The target is a CoA-binding protein from the unclassified Bacteroidota/Chlorobiota group, possibly a single domain of it.

Target sequence: MNEVEIMRNTKSFAIIGASAKEDSYGFKLVKSLTDVGYKVFPINPKYPDIYGLTTYNSTEDLPELPENIVLAMSAVNNLKVLNSLQKFKSSNIWLPPECWNDELVNKAVEMNLNILKDLCPIGTYLKLNFELKKENN

Starting nanobody, numbered sequentially along the chain: EVQLVESGGGLVQAGGSLRLFCAASGFTISGDNLAWLRQAPGKRREWVALINPTLYTVYADSVKDRFTISRDNAKNTVSLQMNSLKPEDTAIYFCARPAPGEEVLWGQGTQVTVSS

Co-folded model of the target and the binder:
């Protein structure tokens, strides 16, 4: 599966581990994806809003099925919420660098989730943004 | 009016370092994705480092751990620190502001030559 093609055709992201702390990875995900036009659903029970967006306690509270879910916490904390993703088999599950381990990946595969291992949507959007024509010399 | 201007290129020995600078004028870079690309003799232009407004960075495998892209929104500049340079890093280096589906804003380029 080509992750750049996913970014080209997708519209929405839920961010598990979103944060209002402006120097955090969770905030950077929310801000970066919102600013370039994706619909973003931040998930973190600690915050009522992040970057002016309504923030949800869990995936159960989302107003619609997101096309993408980003697990932006530590591997240990991501593992604690993985069972709650049982019904999101049609969503792309992003496991960014430093946010996964073998146990998490193995369980996600056993659950038949569509995982994008070691990929971040911010970086993938940057690659989409720099999609070069082969003949641009 | 709107332009990017690179500087800092030159001749350097293998194993050495250079720092490239890109100054933007006619617009403010603070909300933009920015990049360094390079074009070696006889080769297609390739990206080497990408940065977004939140300082998230991506590097080509060939330069990972040797090159560092950074931005200074207050000075309206983007820079590329290049360490442990190799002869295969010899290229014209371009600063760019990408726009998917539209023409990329390019600088004029700055030559980097790495001798053995």
């Amino acid at each position: 599966m080509n992750e750049v093609e996913i970014m080209r055709n997708t519209k929405s992201f839920a961010i598990i581990g979103a944060s209002a702390k402006e120097d955090s990875y969770g905030f950077k995900l929310v801000k970066s994806l919102t600013d370039v036009g994706y619909k973003v659903f931040p998930i973190n029970p600690k915050y009522p809003d992040i970057y002016g967006l309504t923030t949800y306690n869990s995936t159960e509270d989302l107003p619609e099925l997101p096309e993408n879910i980003v697990l932006a916490m530590s591997a240990v904390n991501n593992l604690k919420v993985l069972n709650s993703l049982q019904k999101f088999k049609s969503s792309n599950i992003w496991l960014p660098p430093e946010c996964w381990n073998d146990e998490l990946v193995n369980k996600a595969v056993e659950m038949n989730l569509n995982i994008l291992k070691d990929l971040c949507p911010i970086g993938t959007y940057l690659k989409l943004n720099f999609e070069l024509k082969k003949e641009n010399n | 009016e709107v332009q990017l201007v690179e500087s800092g290129g030159g001749l350097v020995q293998a194993g050495g370092s250079l720092r490239l600078f890109c100054a933007a004028s006619g617009f403010t870079i603070s909300g933009d994705n920015l990049a360094w690309l390079r074009q070696a003799p006889g080769k297609r232009r390739e990206w080497v480092a990408l940065i977004n407004p939140t300082l998230y960075t991506v590097y080509a495998d060939s330069v990972k751990d040797r090159f560092t892209i950074s931005r200074d929104n207050a000075k309206n500049t983007v820079s590329l620190q290049m360490n442990s340079l190799k002869p295969e890093d010899t290229a014209i280096y371009f600063c760019a502001r990408p726009a998917p589906g539209e023409e990329v804003l390019w600088g004029q380029g700055t030559q980097v030559t790495v001798s053995s």

None of these binders has been made or assayed, so every structure and every effect on binding is a computed prediction.

Q: P100, in the nanobody's CDR3, only grazes target Y125 and N129. What does the substitution P100I do?

A: The design is predicted to bind more weakly, so the starting sequence stays. It has no reliable pose from which to read contacts. Proline restricts the backbone, and it may help shape this loop even though it touches so little.

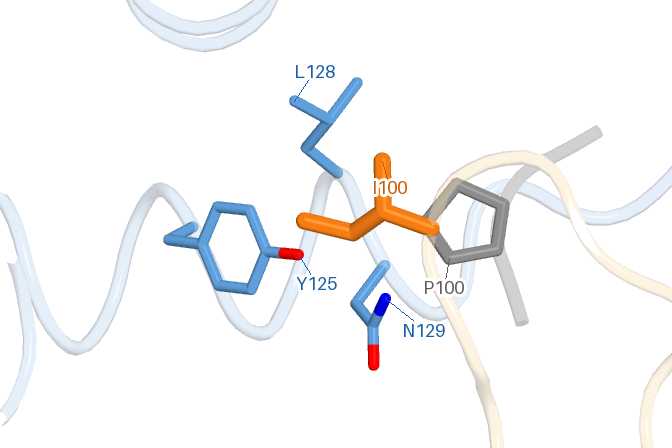
P100I laid onto the earlier pose near target Y125, L128 and N129, with the old side chain gray, the new one orange and target residues blue. These views use one predicted model apiece and draw its polar contacts as dashes; the text goes by what most predictions agree on, which may be fewer bonds.

Q: L34, in the binder's CDR1, makes only glancing contact with target F130. How does L34F fare?

A: It is a better predicted binder and becomes the best design so far. F34 hardly reaches F130 either, so the contacts do not explain the gain. The ring might instead settle the nanobody's own structure around CDR1.

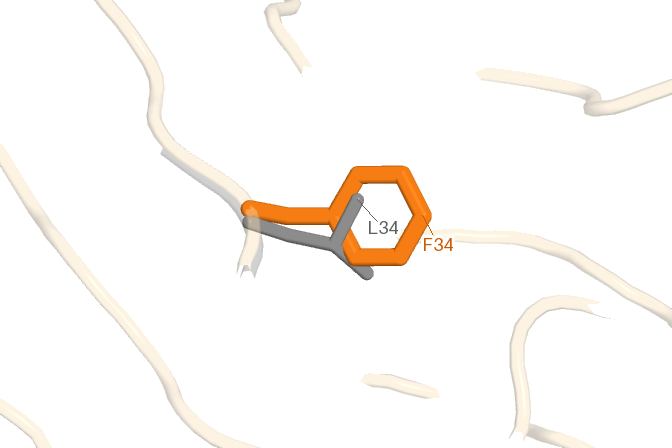
L34F, with no target residue near enough to be drawn.

Q: The binder's Y56, in CDR2, lies against target C120, I122 and G123. What happens when Y56F removes its hydroxyl?

A: Predicted binding is about the same, and Y56 is retained. F56 keeps C120 and I122 and exchanges G123 for Y25, while the binder's P98 picks up target K133. The hydroxyl appears dispensable on this largely nonpolar patch.

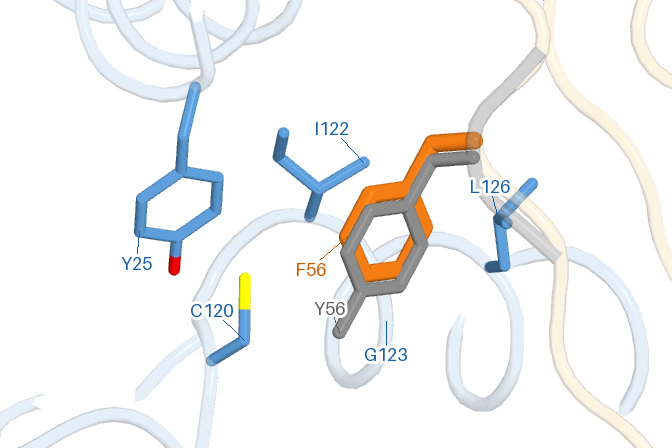
Y56F with target Y25, C120, I122, G123 and L126.

Q: Also in CDR2, V58 rests on target G123. What comes of V58W?

A: This design is predicted to bind far more weakly and is dropped. No dependable pose emerges. Glycine has no side chain, so the binder can approach the target helix closely here, and a bulky indole may prevent that approach.

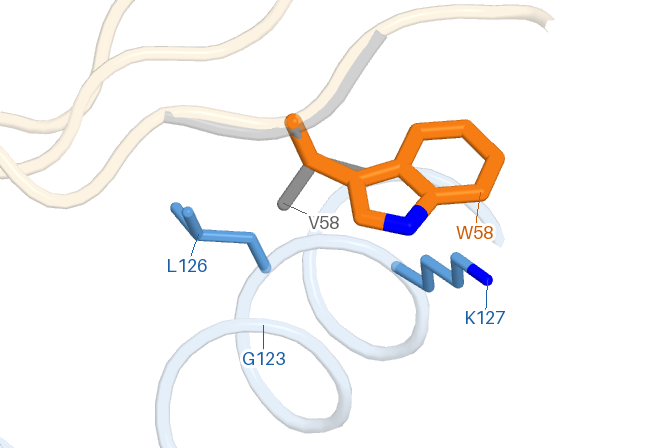
V58W placed on the earlier pose, beside target G123, L126 and K127.

Q: Suppose the same valine over target G123 becomes a slimmer, flexible methionine. What does V58M do?

A: It too is a much poorer predicted binder, so valine stays. The placement is again uncertain. A long, unbranched chain may fit this spot less well than a compact, branched one.

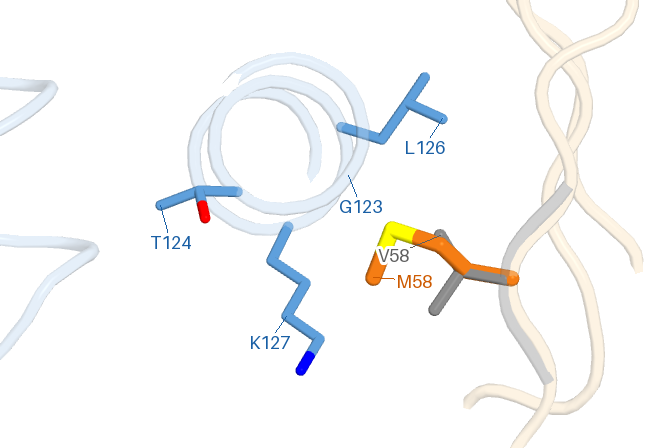
V58M overlaid on the earlier pose, with target G123, T124, L126 and K127.

Q: In CDR1, N33 packs against target L126 and hydrogen-bonds to target N129. N33D keeps the shape and adds a negative charge. With what result?

A: The design is predicted to bind far more tightly, and N33D joins L34F in the best design so far. D33 preserves the old contacts and also touches F130. That seems little for so large a gain, so charge may contribute. This target helix carries K127 and K133, which could favor a nearby acid, although no salt bridge is seen.

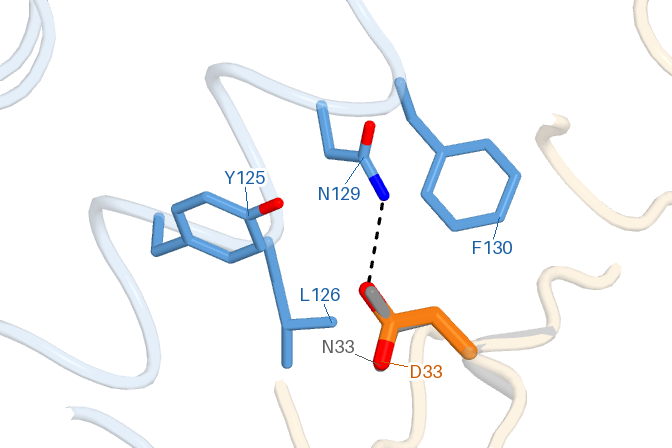
N33D among target Y125, L126, N129 and F130.

Q: With D33 in place, the binder's V58 still sits on target G123. How does V58L compare?

A: There is no real change in predicted binding, and V58 remains. L58 touches both G123 and K127. Elsewhere, binder Y56 gains target L126, while binder W47 loses target K127, so the changes may cancel. Leucine is about as large as methionine, which suggests that shape matters as well as size, though the methionine design also lacked D33.

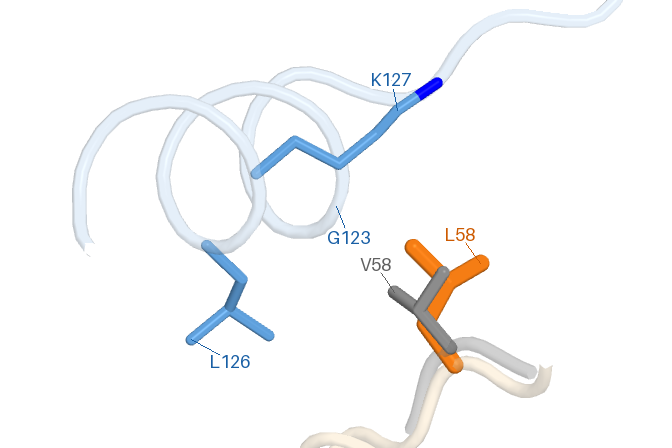
V58L next to target G123, L126 and K127.

Q: The binder's Y56 now covers target Y25, C120, I122 and G123. What follows from Y56S, which keeps a hydroxyl but no ring?

A: A far poorer predicted binder results, and it is set aside. It cannot be placed on the target with confidence. Since phenylalanine was tolerated, the likely loss is the broad ring surface, which a small polar serine cannot supply.

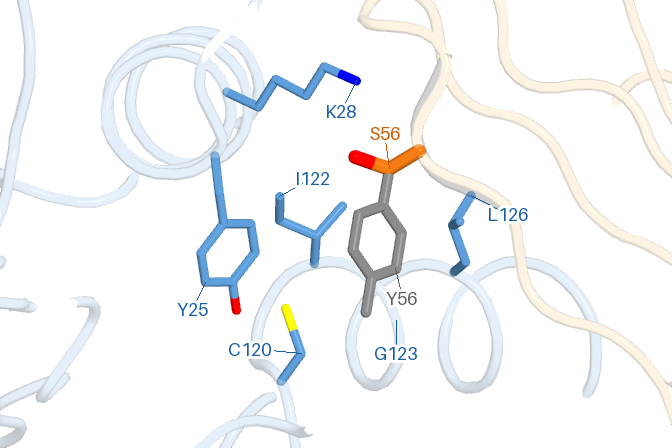
Y56S on the earlier pose, with target Y25, K28, C120, I122, G123 and L126.

Q: L50, in the binder's CDR2, nestles against target L126, K127 and F130. What is the effect of L50T?

A: The design is predicted to bind much more weakly, so L50 is kept. T50 still touches L126 and F130 but no longer K127. Binder W47 gains target F130 and binder V58 gains target L126. However, D33 loses both its packing on L126 and its hydrogen bond to N129, and P98 loses N129 too. A shorter, more polar side chain probably underfills this hydrophobic center and lets the surrounding interface shift.

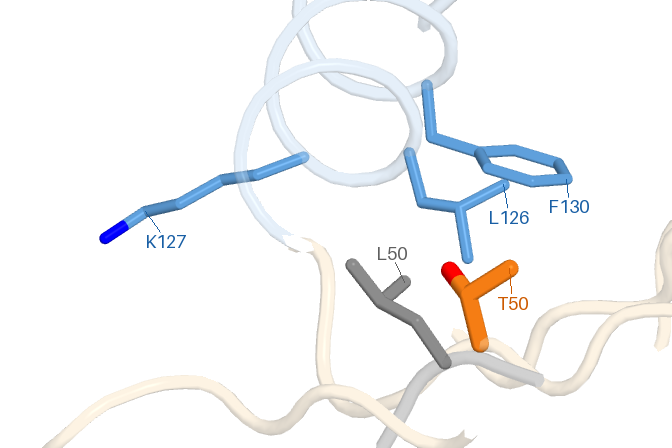
L50T facing target L126, K127 and F130.

Q: In CDR2, N52 hydrogen-bonds to target S32 and leans on target L126. How does N52K do?

A: It is a much poorer predicted binder and is not carried forward. No trustworthy pose is found. Lysine is probably too long to reproduce the bond to S32, and it brings a positive charge toward a surface already bearing lysines.

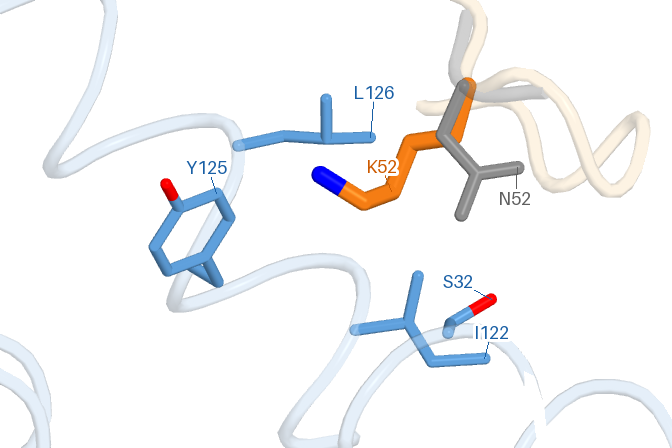
N52K set onto the earlier pose, near target S32, I122, Y125 and L126.

Q: N52L puts an uncharged side chain of roughly asparagine's size between target S32 and L126. What happens?

A: This design is also predicted to bind far more weakly, leaving N52 in place. Its pose is likewise unresolved. Leucine's side chain cannot hydrogen-bond, so the two substitutions together suggest a need for a short polar partner for S32.

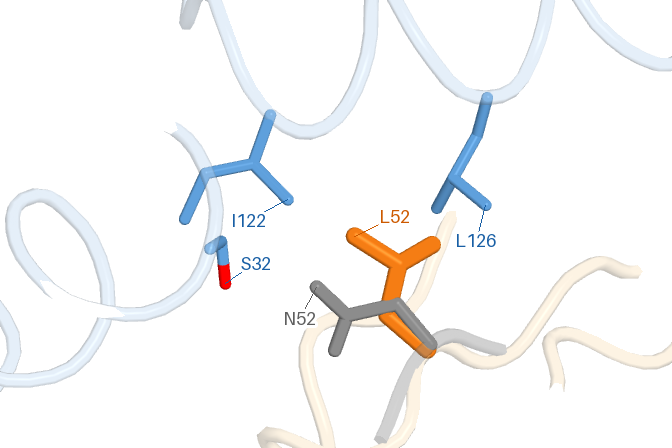
N52L superimposed on the earlier pose, with target S32, I122 and L126.

Q: Back in CDR1, F34 just brushes target F130. What does adding a hydroxyl with F34Y do?

A: Predicted binding holds roughly level, and F34 stays. Y34 is just as marginal to F130. Either ring seems to serve, consistent with a role inside the nanobody.

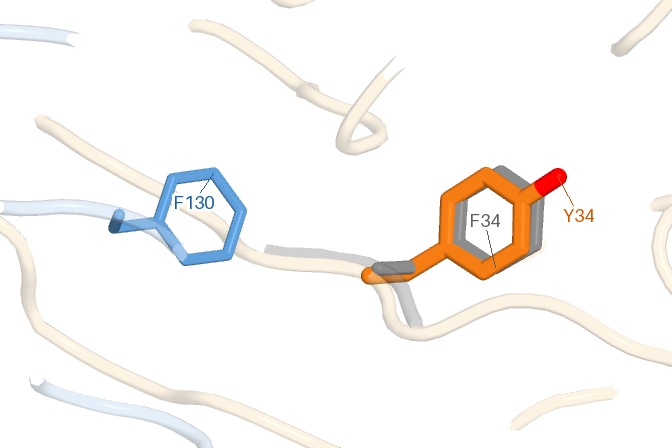
F34Y with target F130.

Q: Y56V replaces the binder's ring over target Y25, C120, I122 and G123 with a small hydrophobic group. How does it fare?

A: It is predicted to bind more weakly, so tyrosine is kept. V56 holds on to I122 and touches K28, but loses Y25, C120 and G123. Binder P100 meanwhile packs against target N129. Valine seems too small to span the patch.

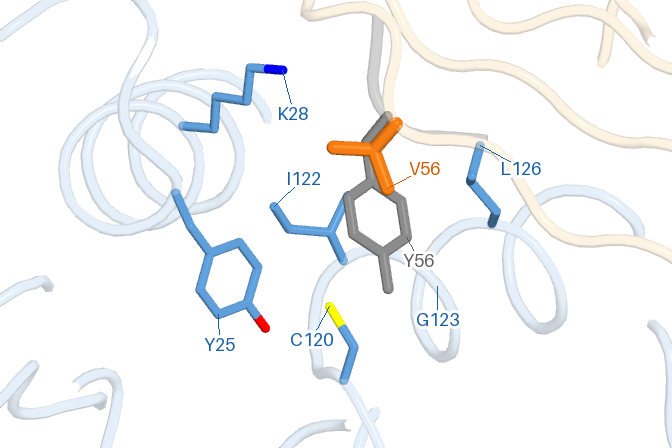
Y56V amid target Y25, K28, C120, I122, G123 and L126.

Q: Y56L offers that same patch, from target Y25 to G123, a larger aliphatic side chain. What is the result?

A: The design is a far poorer predicted binder and is discarded. L56 reaches Y25 and I122 but misses C120 and G123. The contacts do not explain why it does worse than valine. Across the substitutions here, only phenylalanine matches tyrosine, which points to a preference for a flat aromatic ring.

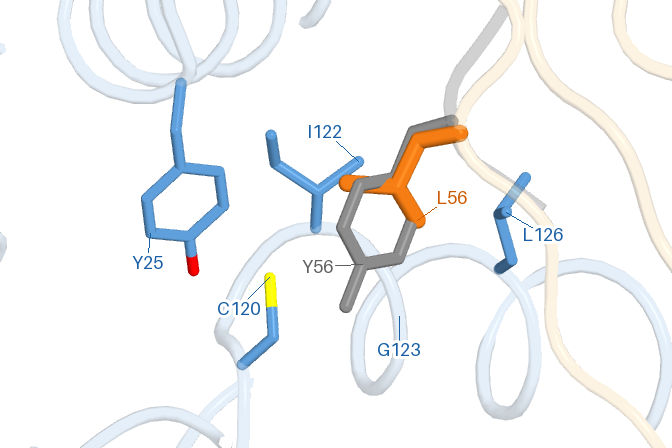
Y56L with target Y25, C120, I122, G123 and L126.

Q: The binder's D33 packs against target L126 and F130 and hydrogen-bonds to N129. What does reversing its charge with D33K do?

A: It is predicted to bind much more weakly, and D33 stands. There is no credible pose to inspect. The trend from acid through amide to base fits a preference for negative charge, though lysine's length could also be responsible.

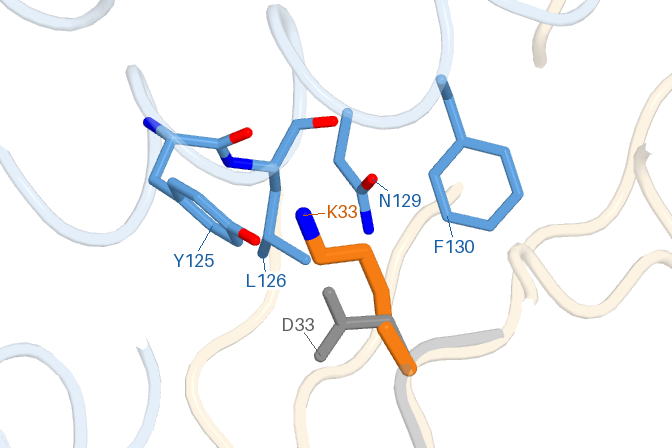
D33K laid over the earlier pose, by target Y125, L126, N129 and F130.

Q: In CDR3, P98 lies against target N129, F130 and K133. What does P98N bring?

A: This design is predicted to bind more tightly, and the substitution is kept. N98 still packs on N129 and F130 and now hydrogen-bonds to K133. Binder W47 gains packing and a hydrogen bond with target E131, and binder A96 meets target F130, while D33 gives up its hydrogen bond to N129. An amide probably suits this polar end of the helix better than proline does, and the freer loop may let neighboring residues settle.

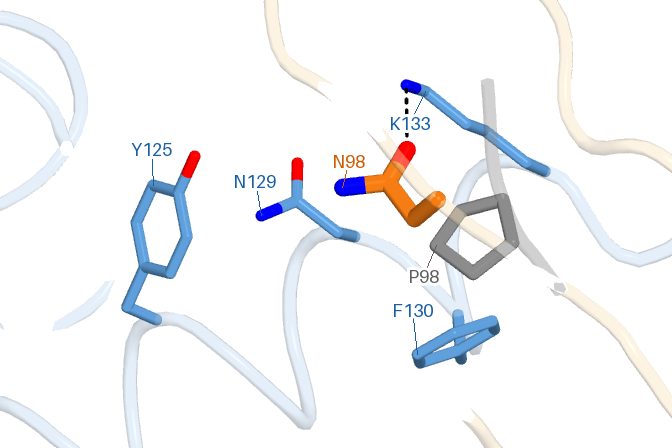
P98N with target Y125, N129, F130 and K133.

The best design overall carries N33D/L34F/P98N. It is a far better predicted binder than the start, and its interface is modelled with confidence.

Final sequence: EVQLVESGGGLVQAGGSLRLFCAASGFTISGDDFAWLRQAPGKRREWVALINPTLYTVYADSVKDRFTISRDNAKNTVSLQMNSLKPEDTAIYFCARNAPGEEVLWGQGTQVTVSS

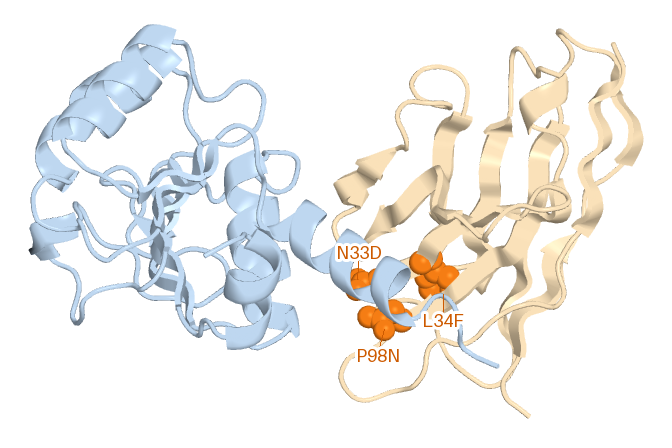
The whole final complex, with the target pale blue, the binder pale orange and the side chains that differ from the start as orange spheres.

What does this target want from a binder? The predictions favor hydrophobic cover for its helical residues L126 and F130, centered on binder L50, with A35, A96 and V104 also meeting F130. They favor an aromatic ring at binder position 56, over target Y25, C120 and I122, and a compact branched residue, valine or leucine, at 58.

Around that center, the favored residues are short and polar: aspartate at 33, asparagine at 52 to pair with target S32, and asparagine at 98 to pair with target K133. Binder T54, W47 and the backbone of E102 also hydrogen-bond to target S32, E131 and K133 respectively, though none of these binder residues was varied. An aromatic residue at 34 and proline at 100 are favored despite little contact.

The predictions argue against lysine at 33 or 52, leucine at 52, threonine at 50, loss of the ring at 56, tryptophan or methionine at 58, and isoleucine at 100.